Antibody contacts with the protein component of bacterial ribonuclease P

The target was the protein subunit of bacterial ribonuclease P, the enzyme that trims the 5′ leader from precursor tRNA. The site comprised a helix and neighbouring strands, with a hydrophobic patch bordered by polar and basic side chains.

Target sequence: MKGFRLEKRRILGGRNEFNEIFNHGRRVSSKHFLLLTQKAEESKFAFTVSRKIGGAVRRNFAKRRLREILRLNQERLPEKIHIILQAKPGFERTNFELLSEEFVVLLKKIKPIN

Starting antibody Fv: VH: QVQLQESGPGLVKPSETLSLTCTVSGGSISSSSYSWGWIRQPPGKGLEWIGSITSSGRTNYNPSLKSRVTISVDTSKNQFSLKMNSMTAADTAVYYCARGVYEVPDDFSGAFSLSFEYWGQGTLVTVSS VL: QSALTQPPSVSGAPGQRVAISCTGSSANDWGDYPVHWYQQLPRTAPKLLIYGDDKRASGVPDRFSGSQSGTSASLVITGLQPEDEADYFCQSDENPGTRPVFGTGTKVTVL

All structures and binding effects described here were computed, and none was measured. Antibody residues carry HC or LC for the heavy or light chain, and unprefixed residues belong to the target. Numbering is sequential along each chain. Each variant was made from, and compared with, the best design so far, called the working design.

The first variant changed HC Phe108 to Leu and LC Thr98 to Gly. The phenylalanine had rested on Phe18 and Thr48 and formed a backbone hydrogen bond with Val49, while the threonine grazed Arg27. Predicted binding was indistinguishable from the starting design. Leucine retained only the Phe18 contact, suggesting that an aromatic ring was dispensable here.

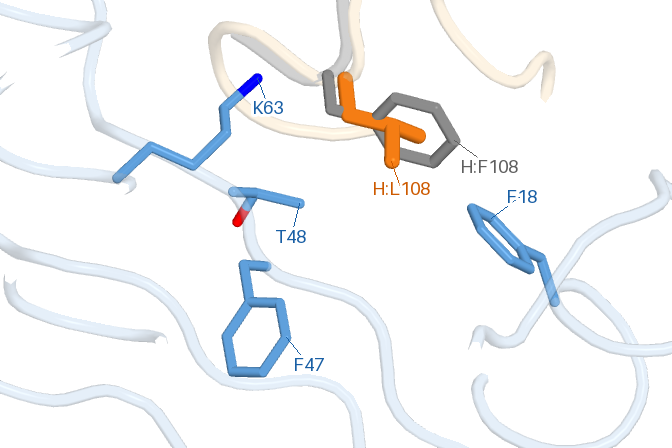
HC Phe108 to Leu near Phe18 and Thr48, with the old side chain gray, the new one orange and target residues blue. Dashes in these pictures mark polar contacts in a single prediction; the discussion ignores those that don't recur across predictions.

Next came HC Ser33 to Gln, HC Asp107 to Gly, HC Ala111 to Pro and LC Tyr33 to Lys. The first two had hydrogen-bonded to Asn16 and Lys63, and the others brushed Gln86 and Arg51. These mutations were predicted to weaken binding greatly. The complex could not be modelled reliably, so contacts offered no explanation.

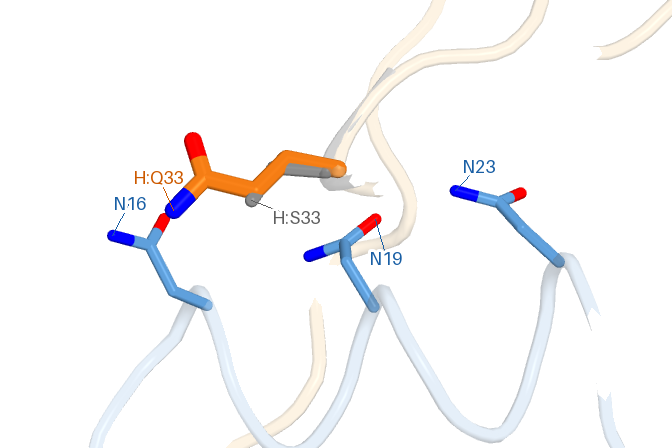
HC Ser33 to Gln, laid onto the earlier design's pose, near Asn16, Asn19 and Asn23.

Another variant combined HC Ser33 to Thr, HC Thr54 to Val, HC Val104 to Ile and HC Phe108 to Leu. The serine had bonded to Asn16, the threonine lay against Asn23 and His24, and both hydrophobic residues touched Phe18. The predicted result was an improvement, and this became the working design. HC Thr33 kept its bond, packed against Asn16 and Asn19, and added a backbone bond to Asn23. Its extra methyl group plausibly helped, as the other positions gained no partners.

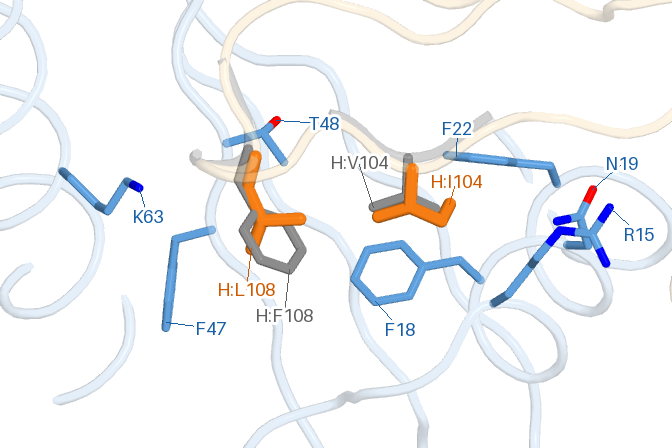
HC Phe108 to Leu and HC Val104 to Ile around Phe18 and Phe22.

HC Thr33 to Val, HC Tyr34 to Asp, HC Ile104 to Val and HC Ala111 to Ser followed. These positions had respectively bonded to Asn16, skimmed Arg15 and Asn23, covered Phe18 and brushed Gln86. Modelled binding was looser. HC Ser111 bonded to Gln86, but valine could not bond to Asn16, and HC Ser32 lost Glu20 and Asn23, suggesting a disturbed first heavy-chain loop.

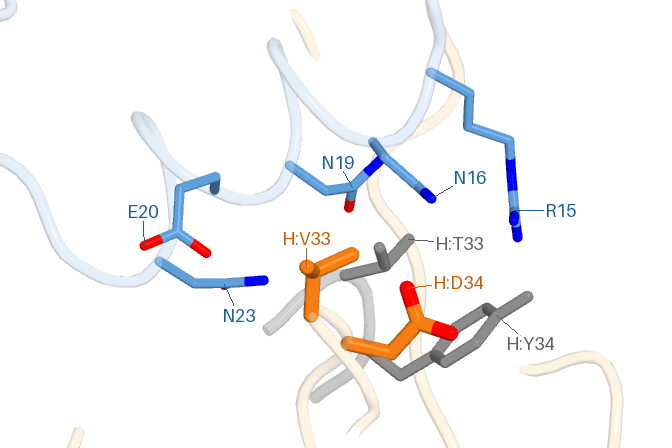
HC Thr33 to Val and HC Tyr34 to Asp near Arg15, Asn16 and Asn23.

The next mutations were HC Arg58 to Thr, HC Glu103 to Asn, HC Phe112 to Trp and LC Asp32 to Tyr. The arginine had bonded to the backbone from Asn23 to Gly25, and the glutamate paired with Arg15. The phenylalanine covered Phe18, Phe22 and Thr48, and the aspartate held Ser50 and the Arg51 backbone. Computed binding weakened sharply. Tryptophan touched only Phe22 and the other replacements made no lasting contact, so the combined loss of polar anchors was a likely cause.

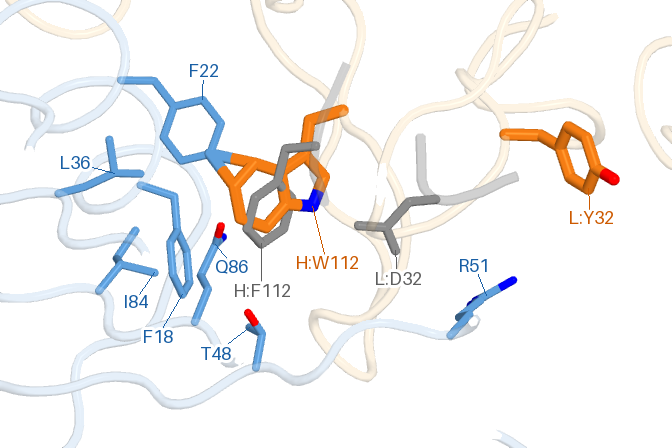
HC Phe112 to Trp and LC Asp32 to Tyr with Phe22, Thr48 and Arg51.

HC Tyr34 to Glu was paired with HC Leu108 to Asn, replacing a light touch on Arg15 and Asn23 and packing on Phe18. The predicted result was a large loss of binding. Asparagine made the Val49 backbone bond but left Phe18, and HC Glu103 lost Arg15. A polar amide probably suited the aromatic surface poorly.

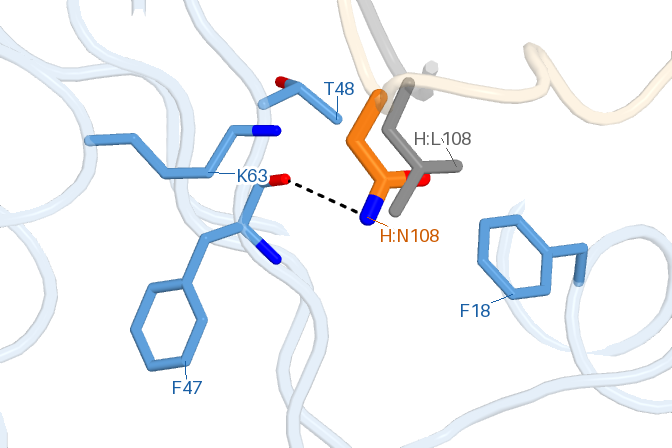
HC Leu108 to Asn near Phe18 and Thr48.

A further variant carried HC Thr33 to Ser, HC Ser35 to Thr, HC Leu108 to Val and LC Asp53 to Tyr. The old residues had engaged Asn16 and its helix, grazed Asn23, covered Phe18 and formed a salt bridge with Arg51, respectively. Binding was predicted to be looser. HC Thr35 bonded to Asn23, but HC Ser33 lost Asn19 and Asn23, and tyrosine merely leaned on Arg51, probably a poor substitute for charge pairing.

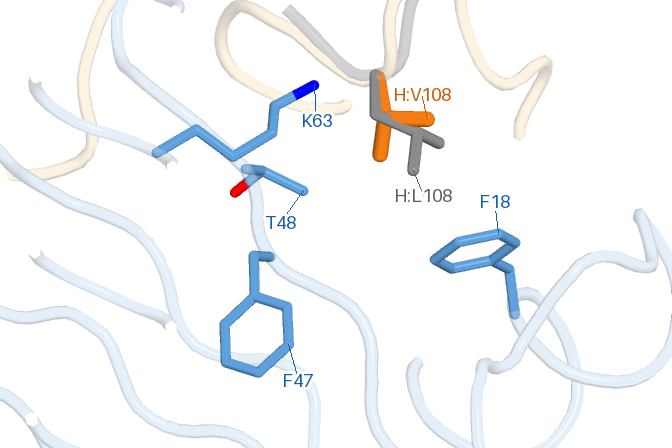
HC Leu108 to Val near Phe18 and Thr48.

HC Glu103 to Tyr and LC Pro96 to Glu altered a salt bridge with Arg15 and a residue whose backbone bonded to Arg27. The pair was predicted to strengthen binding and entered the working design. LC Glu96 kept that bond, paired with Lys88, bonded to Ser29 and packed on Leu34, apparently suiting this basic edge. HC Tyr103 made no lasting contact, but HC Tyr34 now bonded to Arg15.

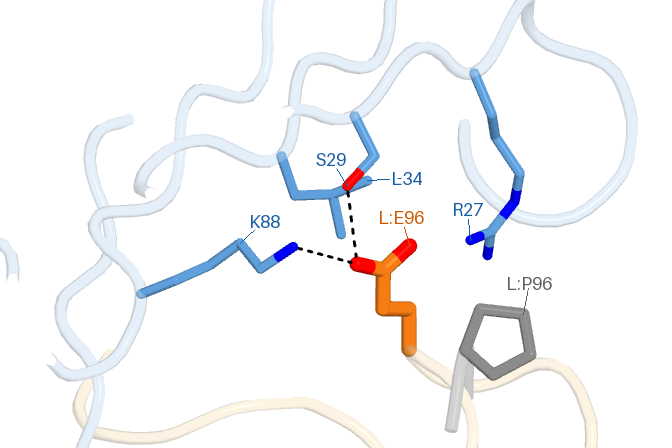
LC Pro96 to Glu among Arg27, Ser29, Leu34 and Lys88.

Then came HC Tyr34 to Trp, HC Val54 to Gln, LC Trp30 to Asp and LC Asp32 to Glu. These positions had bonded to Arg15, packed on Asn23 and His24, grazed Lys52, and held Ser50 and Arg51. A loss of binding was predicted. LC Glu32 preserved its contacts and LC Asp30 packed on Lys52. The cost may have come from HC Trp34, which only packed on Arg15, and from HC Gln54 and HC Ser56 losing their packing and bond, respectively, with His24.

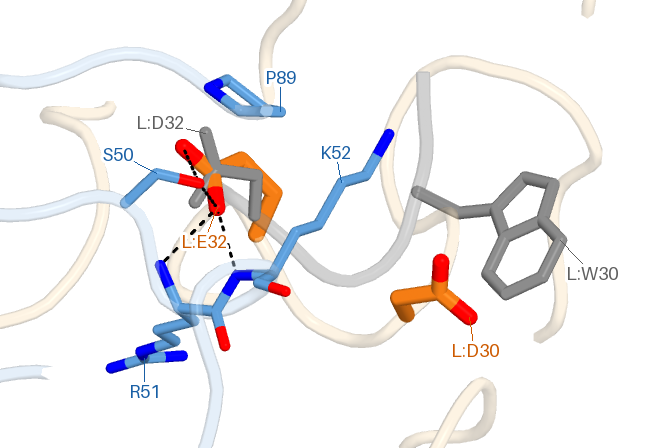
LC Asp32 to Glu and LC Trp30 to Asp beside Ser50, Arg51 and Lys52.

HC Thr33 to Val, HC Ile104 to Val and HC Ala111 to Ser returned with LC Arg99 to Tyr. The heavy-chain residues had engaged Asn16, Phe18 and, faintly, Gln86, while the arginine had no steady partner. Modelled binding was about the same. HC Val33 kept its packing without the Asn16 bond, suggesting that shape mattered more than the hydroxyl. This also cast suspicion on HC Asp34 in the earlier, similar variant.

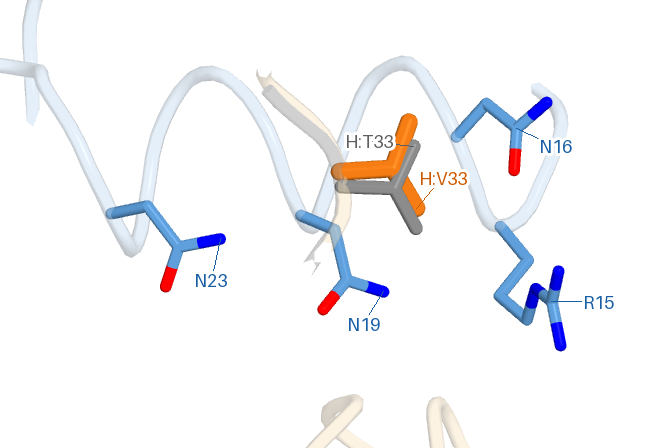
HC Thr33 to Val near Asn16, Asn19 and Asn23.

HC Thr33 to Ala, HC Val54 to Thr and HC Leu108 to Phe changed residues packed on Asn16 and Asn19, Asn23 and His24, and Phe18 and Thr48. They were predicted to weaken binding. Phenylalanine restored the Val49 bond, but alanine kept only its backbone bond to Asn23 and threonine lost His24. Thinner packing along the helix was the likely cost.

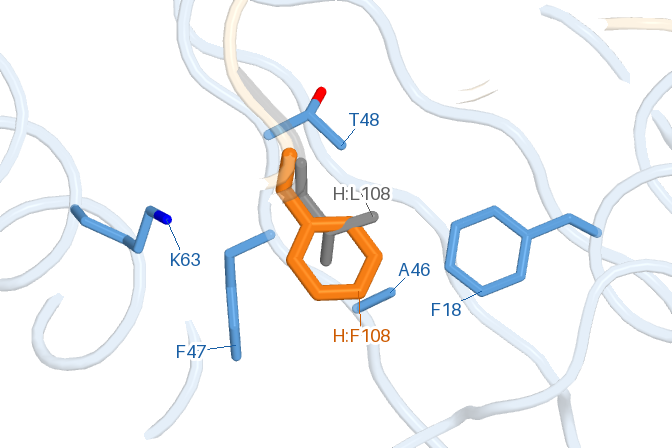
HC Leu108 to Phe near Phe18 and Thr48.

Another set comprised HC Ser32 to Leu, HC Ser55 to Ala, HC Phe112 to Tyr and LC Pro34 to Ala. HC Ser32 had contacted Glu20 and Asn23, the phenylalanine covered Phe22 and Thr48, and the others skimmed His24 and Arg51. The prediction was essentially no change. Leucine traded the Asn23 bond for His24 packing, and tyrosine preserved the ring's contacts, consistent with an even exchange.

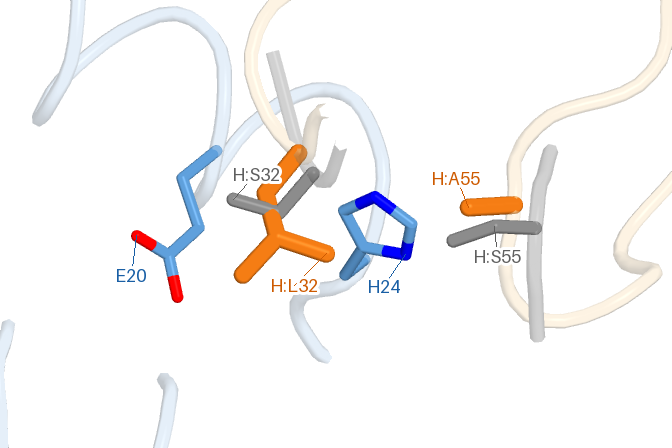
HC Ser32 to Leu and HC Ser55 to Ala near Glu20 and His24.

HC Phe112 to Thr, LC Tyr33 to Arg and LC Glu96 to Pro replaced the ring on Phe22 and Thr48, a faint Arg51 contact and the partner of Lys88. Computed binding was much looser. Threonine reached only Phe22, and proline gave up Ser29, Leu34 and Lys88. Both losses probably contributed.

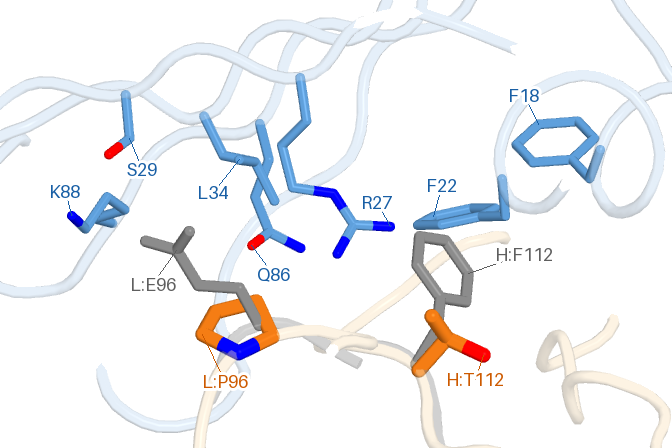
LC Glu96 to Pro and HC Phe112 to Thr with Phe22, Ser29 and Lys88.

HC Tyr34 to Leu and HC Gly110 to Lys changed residues bonded to Arg15 and, through the backbone, to Val49 and Gln86. Predicted binding weakened greatly. All those bonds disappeared, and lysine sat against the like-charged Arg51. Repulsion and a displaced backbone were plausible causes.

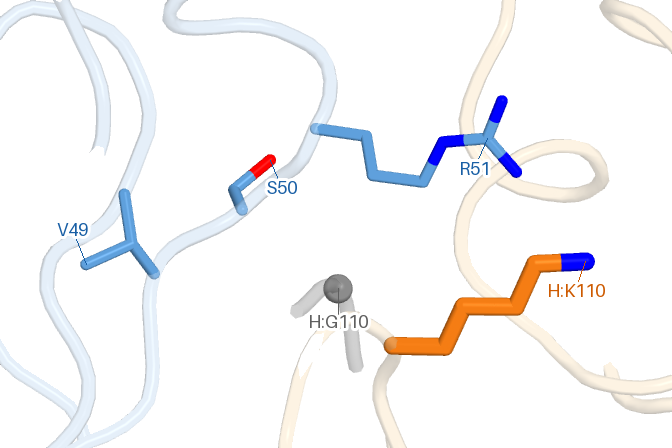
HC Gly110 to Lys beside Val49, Ser50 and Arg51.

HC Ala111 to Ser, HC Phe112 to Trp and LC Gly97 to Glu altered a residue brushing Gln86, the ring on Phe22 and Thr48, and a position without steady contact. An improvement was predicted, giving a new working design. Serine bonded to Gln86, glutamate grazed Arg27, and tryptophan spanned Phe22, Leu34, Leu36 and Ile84. The larger ring probably filled the patch better. Its poorer fit earlier suggested that it depended on the surrounding anchors.

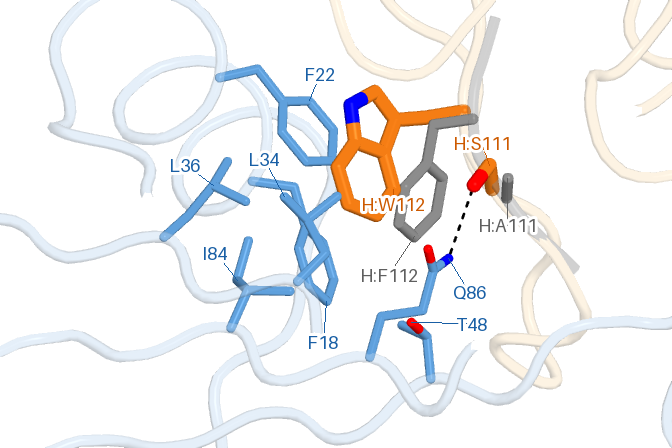
HC Phe112 to Trp and HC Ala111 to Ser among Phe22, Leu34, Leu36, Ile84 and Gln86.

HC Thr33 to Leu, HC Leu108 to Asn, HC Trp112 to Val and LC Glu96 to Gln changed the partners of Asn16, Phe18, the Phe22 patch and Lys88. Modelled binding was looser. Leucine lost the Asn16 bond and Asn19, asparagine only skimmed the surface, valine reached just Phe22, and glutamine lost Ser29 and Lys88. Any of these losses could have contributed.

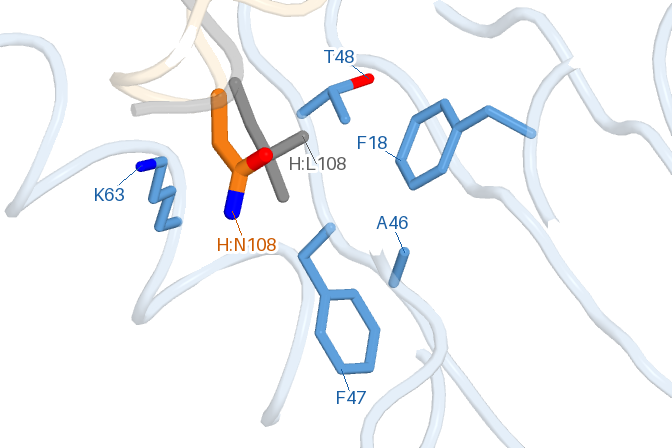
HC Leu108 to Asn near Phe18, Phe47 and Thr48.

The best design overall therefore carried HC Thr33, Val54, Tyr103, Ile104, Leu108, Ser111 and Trp112 with LC Glu96 and Glu97. It was predicted to bind far better than the starting design, with a confidently modelled interface.

Final antibody Fv: VH: QVQLQESGPGLVKPSETLSLTCTVSGGSISSSTYSWGWIRQPPGKGLEWIGSIVSSGRTNYNPSLKSRVTISVDTSKNQFSLKMNSMTAADTAVYYCARGVYYIPDDLSGSWSLSFEYWGQGTLVTVSS VL: QSALTQPPSVSGAPGQRVAISCTGSSANDWGDYPVHWYQQLPRTAPKLLIYGDDKRASGVPDRFSGSQSGTSASLVITGLQPEDEADYFCQSDENEETRPVFGTGTKVTVL

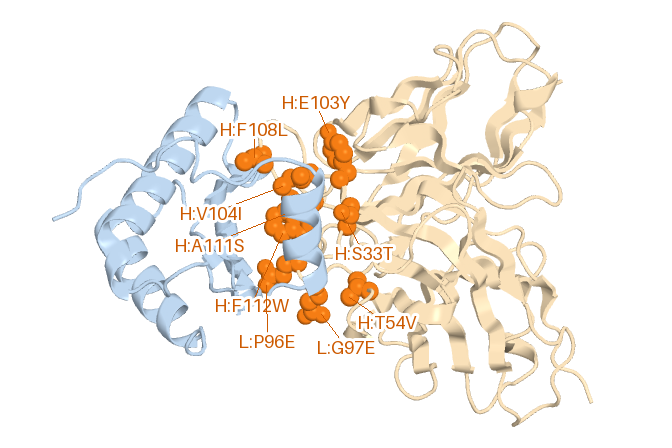
The final complex, with the target pale blue, the binder pale orange and side chains differing from the start as orange spheres.

Although no mutation was tested alone, the predictions favored a hydrophobic centre: a large aromatic at HC 112 over the Phe22 patch, and nonpolar side chains at HC 104 and 108 against Phe18. HC Gly110 held the backbone close to Val49 and Gln86. Along the helix, the favored residues were a small branched side chain at HC 33, tyrosine at HC 34, valine at HC 54 and arginine at HC 58. The basic rim suited acids at LC 32, 53 and 96, facing Ser50, Arg51 and Lys88. The predictions argued against shrinking HC 112, making HC 108 polar, replacing HC Tyr34, removing these light-chain acids or placing positive charge beside Arg51.